# Mutating a nanobody against Peroxin-5

Target, Peroxin-5: MSPEDADVHIVLGVLYNLSREYDKAIASFKTALQLKPQDYSLWNKLGATQANSIQSADAVLAYQQALDLKPNYVRAWANMGISYANQVILVWHNDRSIMLLTV

Starting nanobody, numbered sequentially along the chain: QVQLVESGGGLVQAGGSLRLSCAASGFTYDIDLMHWYRQAPGKEREWVAAISWDVGSTHYADSVKGRFTISRDNAKNTVYLQMNSLKPEDTAVYYCNVIAFIPSSSQGRYWGQGTQVTVSS

The two are predicted to dock like this:
Amino acid sequence: MSPEDADVHIVLGVLYNLSREYDKAIASFKTALQLKPQDYSLWNKLGATQANSIQSADAVLAYQQALDLKPNYVRAWANMGISYANQVILVWHNDRSIMLLTV
Amino acid sequence: QVQLVESGGGLVQAGGSLRLSCAASGFTYDIDLMHWYRQAPGKEREWVAAISWDVGSTHYADSVKGRFTISRDNAKNTVYLQMNSLKPEDTAVYYCNVIAFIPSSSQGRYWGQGTQVTVSS
Repeated sequence: MSPEDADVHIVLGVLYNLSREYDKAIASFKTALQLKPQDYSLWNKLGATQANSIQSADAVLAYQQALDLKPNYVRAWANMGISYANQVILVWHNDRSIMLLTV
Repeated sequence: QVQLVESGGGLVQAGGSLRLSCAASGFTYDIDLMHWYRQAPGKEREWVAAISWDVGSTHYADSVKGRFTISRDNAKNTVYLQMNSLKPEDTAVYYCNVIAFIPSSSQGRYWGQGTQVTVSS
């Protein structure tokens, strides 16, 4: 096992995310996490990619793992809050029967 | 239903050894990652060790390197933490955390109930 092998998958994940190929980005980050499961920044990157693909509930789970590894990870706390807020906004508008919000 | 049961905790004198187990059952997906965490009284939970299930790679917090060994038994769906040269500062409740990568975009996160380890001077 080599840390450099994980770096290749991280770079691919970032590039796939930038090109909006979210399924490929997620797969790349999951491969990197099997090589570096303790890397809290990778868990945050996975969560951010899931959030970019409008998978807010899944993003929260990844951010929670990042926070389990590093409880004072301010960026992960902020990102998790945003993903929770997005879920509440969607539930609120669905309960009102009509809405499409882009924020 | 998914269950994680930690066992093997107890009271031991400093310098002694314990072996913790985490038995996983009820999974409909393959387990991908398993972590051990610990939480001492009045402190935040801290990460201790990790193993990736397929690759078998192991990782340790600096505070336990050389003293603790994580291993797995795939046939029993069980992860172990062999703790040697125990110190009073290792006293904590030890938790098993399992990750299963669900196909496509999600991941399952599961926690055990914990097992107490007490190391006396």

Nothing here was tested in an assay: all structures and effects on binding are a model's predictions.

## Polar contacts of CDR2 and CDR3

The first design changed the binder's histidine 59 to valine, serine 105 to asparagine and arginine 109 to histidine. According to the structural model, this greatly decreased binding, leaving no reliable pose. His59 had hydrogen-bonded to the backbone of the target's Leu35, and Ser105 to its Gln50 and Gln55. Arg109 had formed a salt bridge with the target's Asp68, which a shorter, mostly neutral histidine would struggle to keep. Any of these changes could have been responsible, and the starting sequence remained the working design.

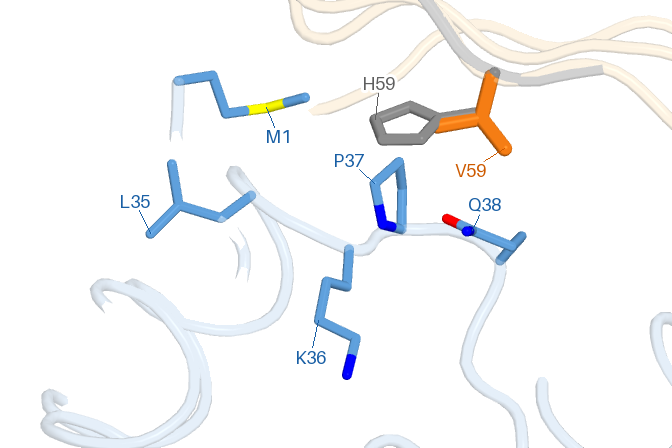
Histidine 59 to valine, overlaid on the earlier pose near the target's Leu35, Pro37 and Gln38, with the old side chain gray, the new one orange and target residues blue. Here and below, any dashes link polar atoms that lie close in one sampled model; only those that persist from model to model count as bonds in the text.

The next design combined serine 52 to isoleucine with isoleucine 102 to asparagine. It seemed, in the prediction, to bind far less strongly than the working design and could not be placed with confidence. Ser52 had hydrogen-bonded to the backbone of the target's Gln34, a bond that isoleucine's side chain cannot make. Ile102 had bonded to the target's Lys30 through its backbone, so the effect of its replacement was harder to infer.

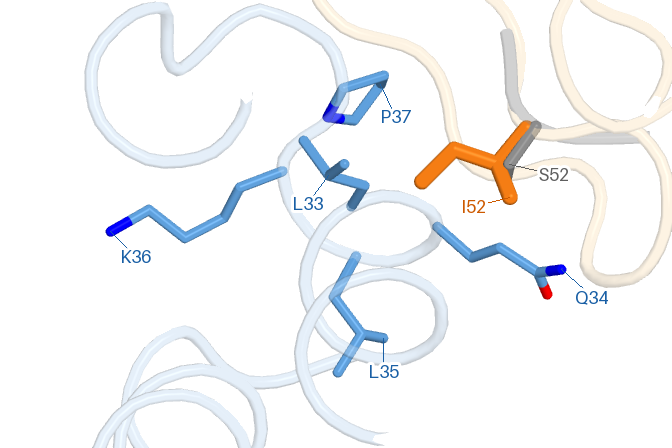
Serine 52 to isoleucine, overlaid on the earlier pose near the target's Gln34 and Leu35.

Changing leucine 33 to valine, asparagine 97 to aspartate and serine 106 to tyrosine sharply weakened predicted binding, and no dependable complex emerged. The binder's Leu33 had rested against the target's Gln34, Pro37 and Trp43, while Asn97 had bonded to its Gln65 and Ser106 to its Lys30 and Asp58. Shorter reach, a new charge and a bulky ring were all plausible causes.

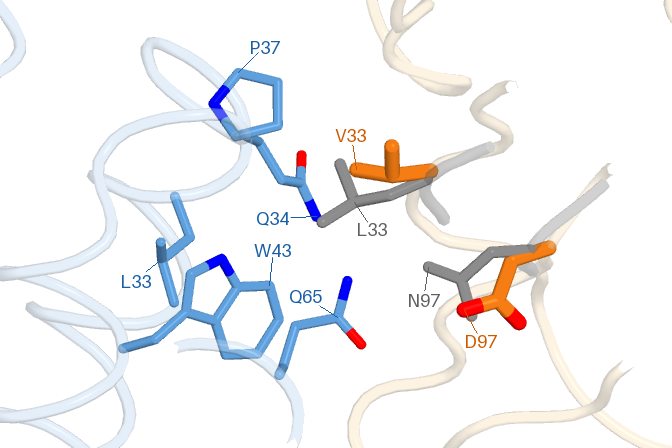
Leucine 33 to valine and asparagine 97 to aspartate, overlaid on the earlier pose by the target's Pro37, Trp43 and Gln65.

Where serine 104 to arginine was made alone, computed affinity fell steeply and the pose became uncertain. Ser104 had only grazed the target's Lys30, so lost contacts hardly explained the result. A long, positive side chain may have been unwelcome near that lysine, or may have disturbed the shape of CDR3.

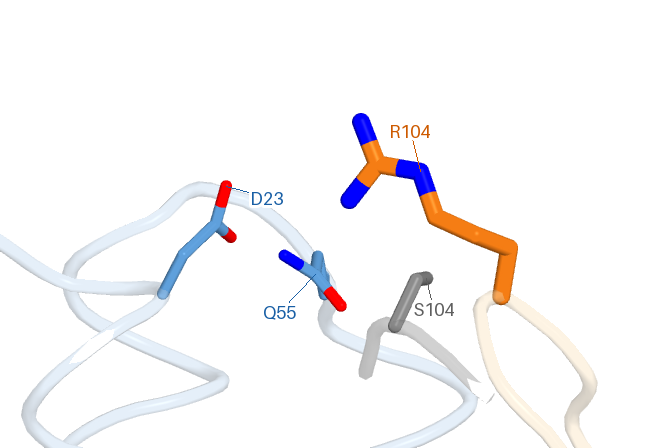
Serine 104 to arginine, overlaid on the earlier pose with the target's Asp23 and Gln55.

## Around the target's Gln34, Pro37 and Trp43

Against the working design, the aspartate 54 to lysine variant won on predicted affinity. Asp54 had made no lasting contact, and the lysine merely brushed the target's Gln34. Nearby, however, the binder's Ser52 gained a hydrogen bond to the Gln34 side chain. The benefit may therefore have been indirect, with the charge reversal helping CDR2 settle against the target. This variant became the working design.

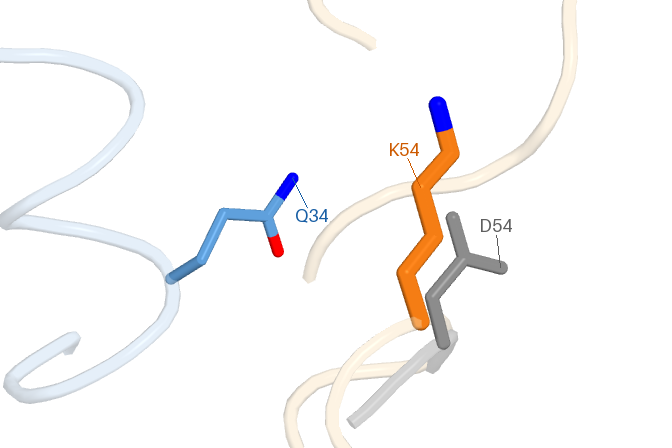
Aspartate 54 to lysine beside the target's Gln34.

Versus this new working design, leucine 33 to arginine was predicted to bind much worse, with no trustworthy pose. The leucine had covered the rings of the target's Pro37 and Trp43. Arginine probably put too much length and a charge into a largely nonpolar spot, where the charge would have to shed water without finding a partner.

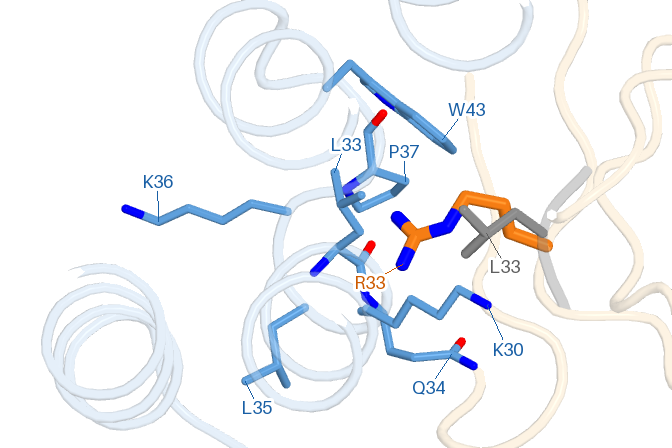
Leucine 33 to arginine, overlaid on the earlier pose among the target's Gln34, Pro37 and Trp43.

Histidine 35 to aspartate, isoleucine 102 to glutamine and glutamine 107 to valine came together. According to the model, they decreased binding severely and left the binder's position unresolved. His35 had lain against the target's Pro37, an unpromising neighbor for a carboxylate. Gln107 had hydrogen-bonded to the target's Gln50 and the backbone of its Asp58, and Ile102 had supplied a backbone bond to its Lys30. The three effects could not be separated.

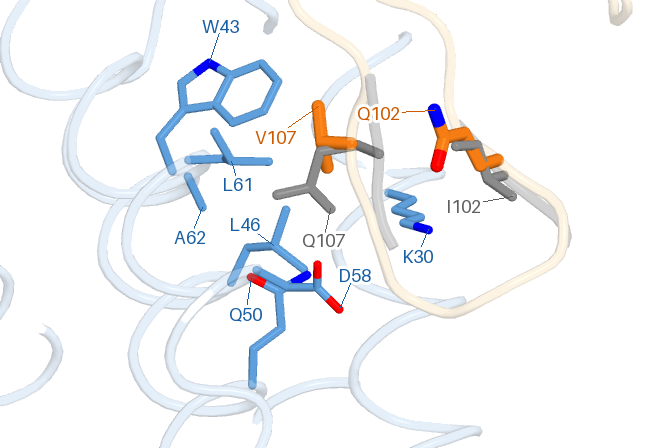
Glutamine 107 to valine and isoleucine 102 to glutamine, with the target's Lys30, Gln50 and Asp58.

The leucine 33 to alanine variant appeared, by computation, to bind far less strongly than the working design, again without a credible pose. Alanine's methyl group presumably could not fill the space against the target's Pro37 and Trp43. Together with the arginine result, this suggested that the position needed both bulk and nonpolar character.

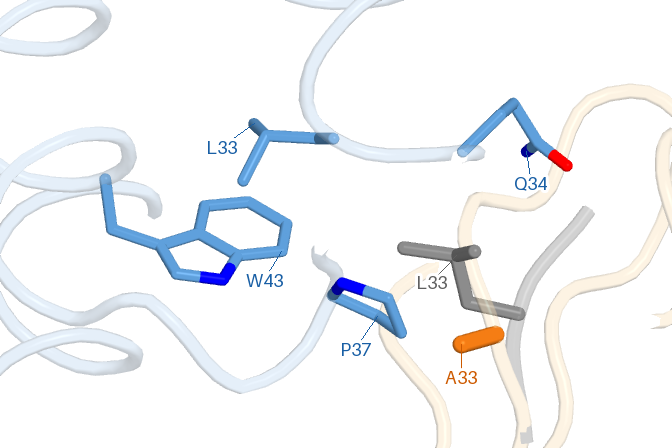
Leucine 33 to alanine, facing the target's Gln34, Pro37 and Trp43.

## CDR3 along the target's helices

Pairing serine 105 to threonine with serine 106 to glycine weakened modelled binding drastically, and the complex was no longer well defined. In the working design, Ser105 had touched the target's Ile26 and Ser106 its Asp58, and their backbones had bonded to its Gln50 and Lys30, respectively. Both replacements could in principle keep those backbone bonds, so the contacts offered no clear explanation.

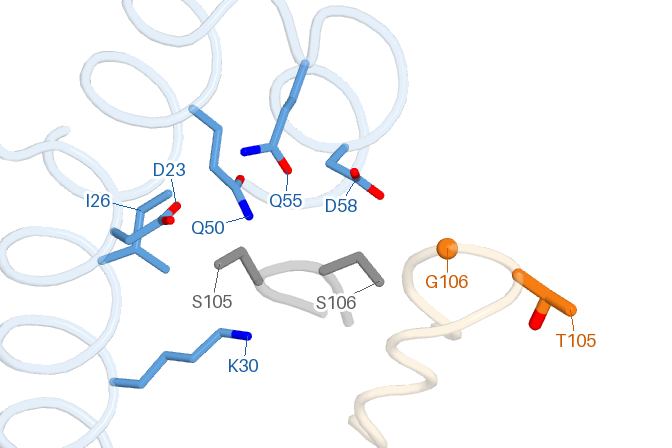
Serine 105 to threonine and serine 106 to glycine, overlaid on the earlier pose by the target's Ile26, Lys30, Gln50 and Asp58.

Where asparagine 97 to histidine accompanied serine 106 to glycine, predicted affinity dropped a long way and no convincing pose was found. Asn97 had hydrogen-bonded to the target's Gln65, and a larger ring may not have reproduced that geometry. Glycine also removed the side chain that had met the target's Asp58, so neither mutation could be singled out.

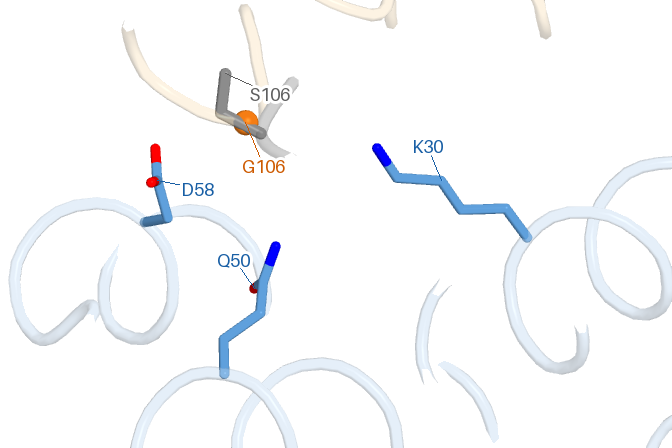
Serine 106 to glycine, overlaid on the earlier pose near the target's Lys30, Gln50 and Asp58.

Against the working design, glutamine 107 to isoleucine roughly tied on computed affinity. The hydrogen bonds to the target's Gln50 and Asp58 disappeared, and isoleucine instead settled against its Leu46 and Ala62. Nonpolar packing apparently made up for the lost polar contacts, as can happen where a site offers both kinds of surface. The working design kept its glutamine.

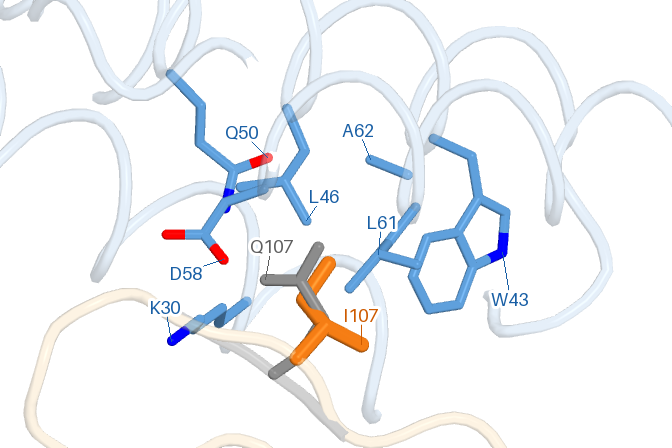
Glutamine 107 to isoleucine among the target's Leu46, Gln50, Asp58 and Ala62.

Versus the working design, leucine 33 to valine with phenylalanine 101 to proline was expected to bind far worse, and its placement was unreliable. Phe101 had spread across the target's Lys30, Leu33, Gln34 and Trp43, sharing the last two with the binder's Leu33. Shrinking both side chains probably hollowed out this patch, and proline may also have bent the loop.

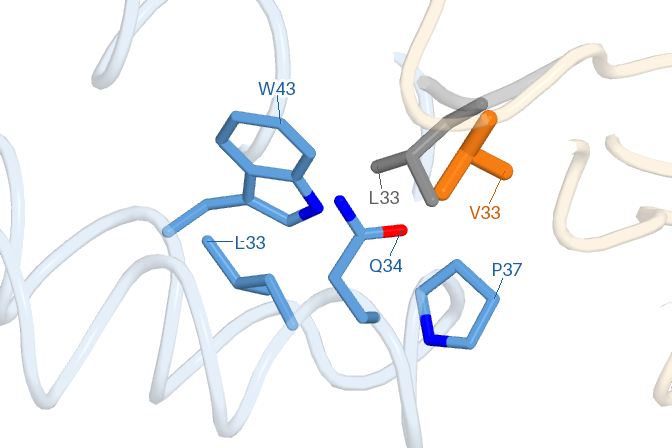
Leucine 33 to valine, overlaid on the earlier pose against the target's Leu33, Gln34, Pro37 and Trp43.

Another design joined valine 55 to threonine, serine 105 to threonine and glutamine 107 to isoleucine. According to the structural model, these increased binding, and all three entered the working design. Val55 had leaned on the target's Met1 and Leu35, whereas Thr55 only skimmed its Gln34 and Leu35. Thr105 kept serine's contacts with the target's Ile26 and Gln50 while adding packing and a hydrogen bond at its Gln55, which suited a side chain bearing both a methyl and a hydroxyl. Ile107 traded its hydrogen bonds for contact with the target's Leu61 and Ala62. Since that mutation alone had tied, the gain probably needed at least one of the threonines.

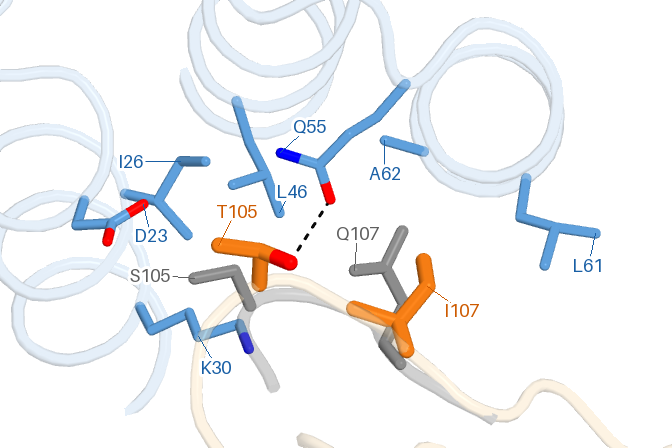
Serine 105 to threonine and glutamine 107 to isoleucine, with the target's Ile26, Gln55, Leu61 and Ala62.

The variant with serine 104 to proline and glycine 108 to alanine seemed, in the model, to bind more strongly than the working design, and it took that design's place. Ser104 had by then acquired a backbone bond to the target's Lys30, but proline made only glancing contact there. Neither residue at 108 touched the target steadily. Elsewhere, Thr105 gained a backbone bond to the target's Gln55, and Arg109 lost a bond to its Gln64. Both mutations restrict backbone freedom, so they may have helped hold CDR3 in its bound shape, though neither was tried alone.

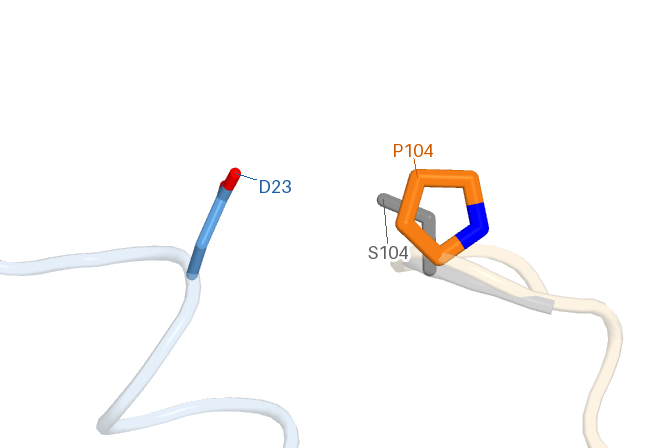
Serine 104 to proline near the target's Asp23.

## The binder's loops from the target's Gln34 to its Asp68

Combining leucine 33 to isoleucine, alanine 100 to valine and serine 106 to glycine had essentially no effect on predicted binding, so none was carried forward. Ile33 still covered the target's Pro37 and Trp43, meeting the target's Leu33 in place of its Gln34, consistent with a need for leucine-sized nonpolar bulk. Position 100 stayed clear of the target. Gly106 kept the backbone bond to the target's Lys30 but lost the bond to its Asp58, and Thr105 lost its backbone bond to the target's Gln55. New contacts, including a bond from His35 to the target's Gln65, may have compensated.

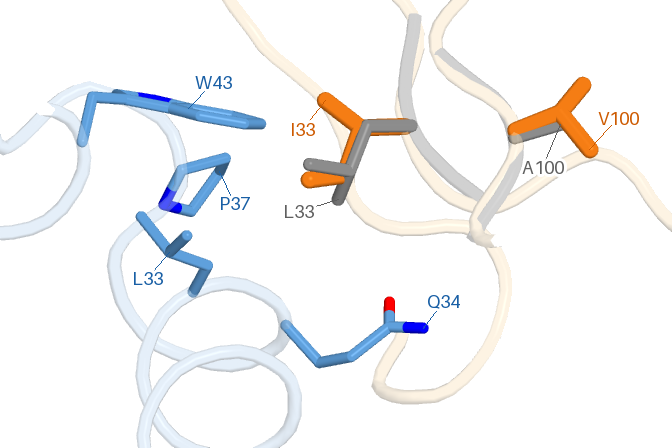
Leucine 33 to isoleucine and alanine 100 to valine, with the target's Leu33, Pro37 and Trp43.

Where serine 52 to methionine and arginine 109 to leucine were made, modelled affinity plunged and the model could not settle on a pose. Ser52 had bonded to both the backbone and side chain of the target's Gln34. Arg109 had lain along the target's Leu61 and Gln64, bonding to its Gln65 and pairing with its Asp68. Nonpolar replacements might preserve some packing but not these polar links, and either loss could have mattered.

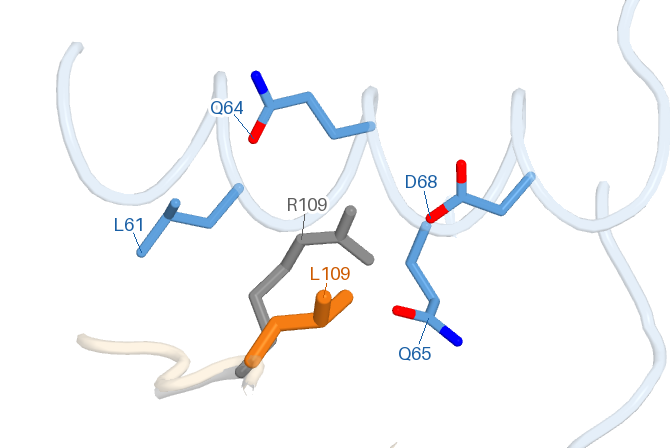
Arginine 109 to leucine, overlaid on the earlier pose by the target's Leu61, Gln64, Gln65 and Asp68.

Against the working design, the variant with tryptophan 53 to methionine, threonine 58 to isoleucine and serine 106 to glycine came out about level on predicted affinity and was not adopted. Binder positions 53 and 58 had no steady contact before or after. Gly106 again kept the bond to the target's Lys30 and gave up the one to its Asp58. Thr105 lost its backbone bond to the target's Gln55, while Ser57 gained packing and a bond at the target's Leu35. Glycine at 106 was thus tolerable in this background, so the earlier losses involving it may have depended on the other residues present.

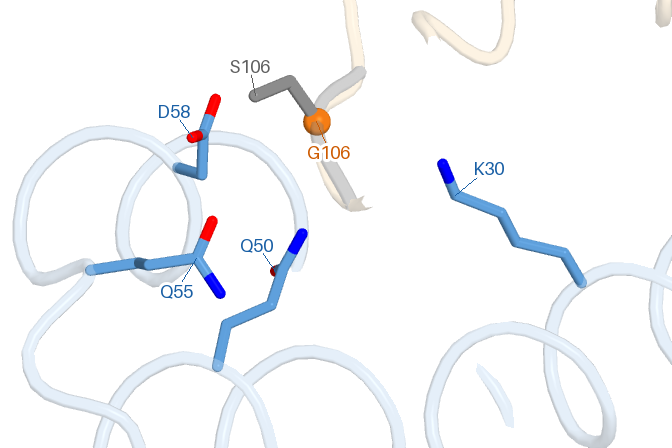
Serine 106 to glycine among the target's Lys30, Gln50, Gln55 and Asp58.

## The whole interface

The best design overall carried Lys54, Thr55, Pro104, Thr105, Ile107 and Ala108. It was predicted to bind far better than the starting nanobody, with a confidently modelled interface.

Its sequence: QVQLVESGGGLVQAGGSLRLSCAASGFTYDIDLMHWYRQAPGKEREWVAAISWKTGSTHYADSVKGRFTISRDNAKNTVYLQMNSLKPEDTAVYYCNVIAFIPPTSIARYWGQGTQVTVSS

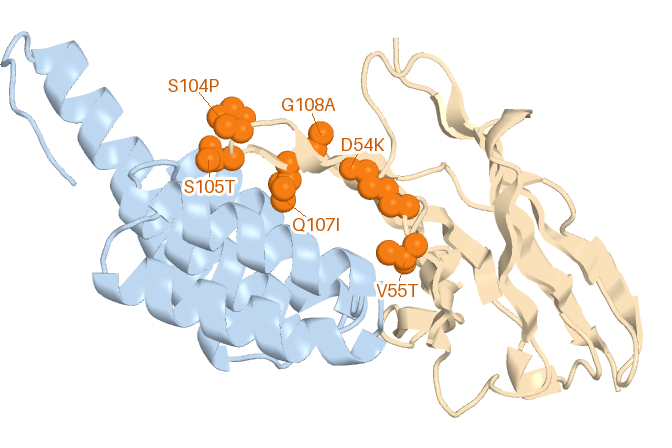
The final complex, with the target pale blue, the binder pale orange and side chains that differ from the start as orange spheres.

The predictions favored a nonpolar center over the target's Pro37 and Trp43, formed by binder Leu33, Ile99 and Phe101. Position 33 gave the clearest lesson: leucine or isoleucine fitted, while alanine and arginine each brought large predicted losses.

Around that center, the model favored keeping polar partners: binder Ser52 for the target's Gln34, His59 for its Leu35 backbone, Asn97 for its Gln65 and Arg109 for its Asp68. Every design replacing one of these fared badly, although always with other mutations present. Framework residues Tyr37, Trp47 and Trp111 added packing around the target's Asp68 and Leu69 but were never varied.

In CDR3, the favored combination was Thr105 against the target's Ile26 and Gln55, a small residue at 106, Ile107 against its Leu61 and Ala62, and the probably stiffening pair Pro104 and Ala108. At the edge of CDR2, lysine was preferred to aspartate at 54. The predictions argued against arginine at 104, against shrinking or charging the nonpolar center, and against removing the polar side chains that met the target's Gln34, Gln65 and Asp68.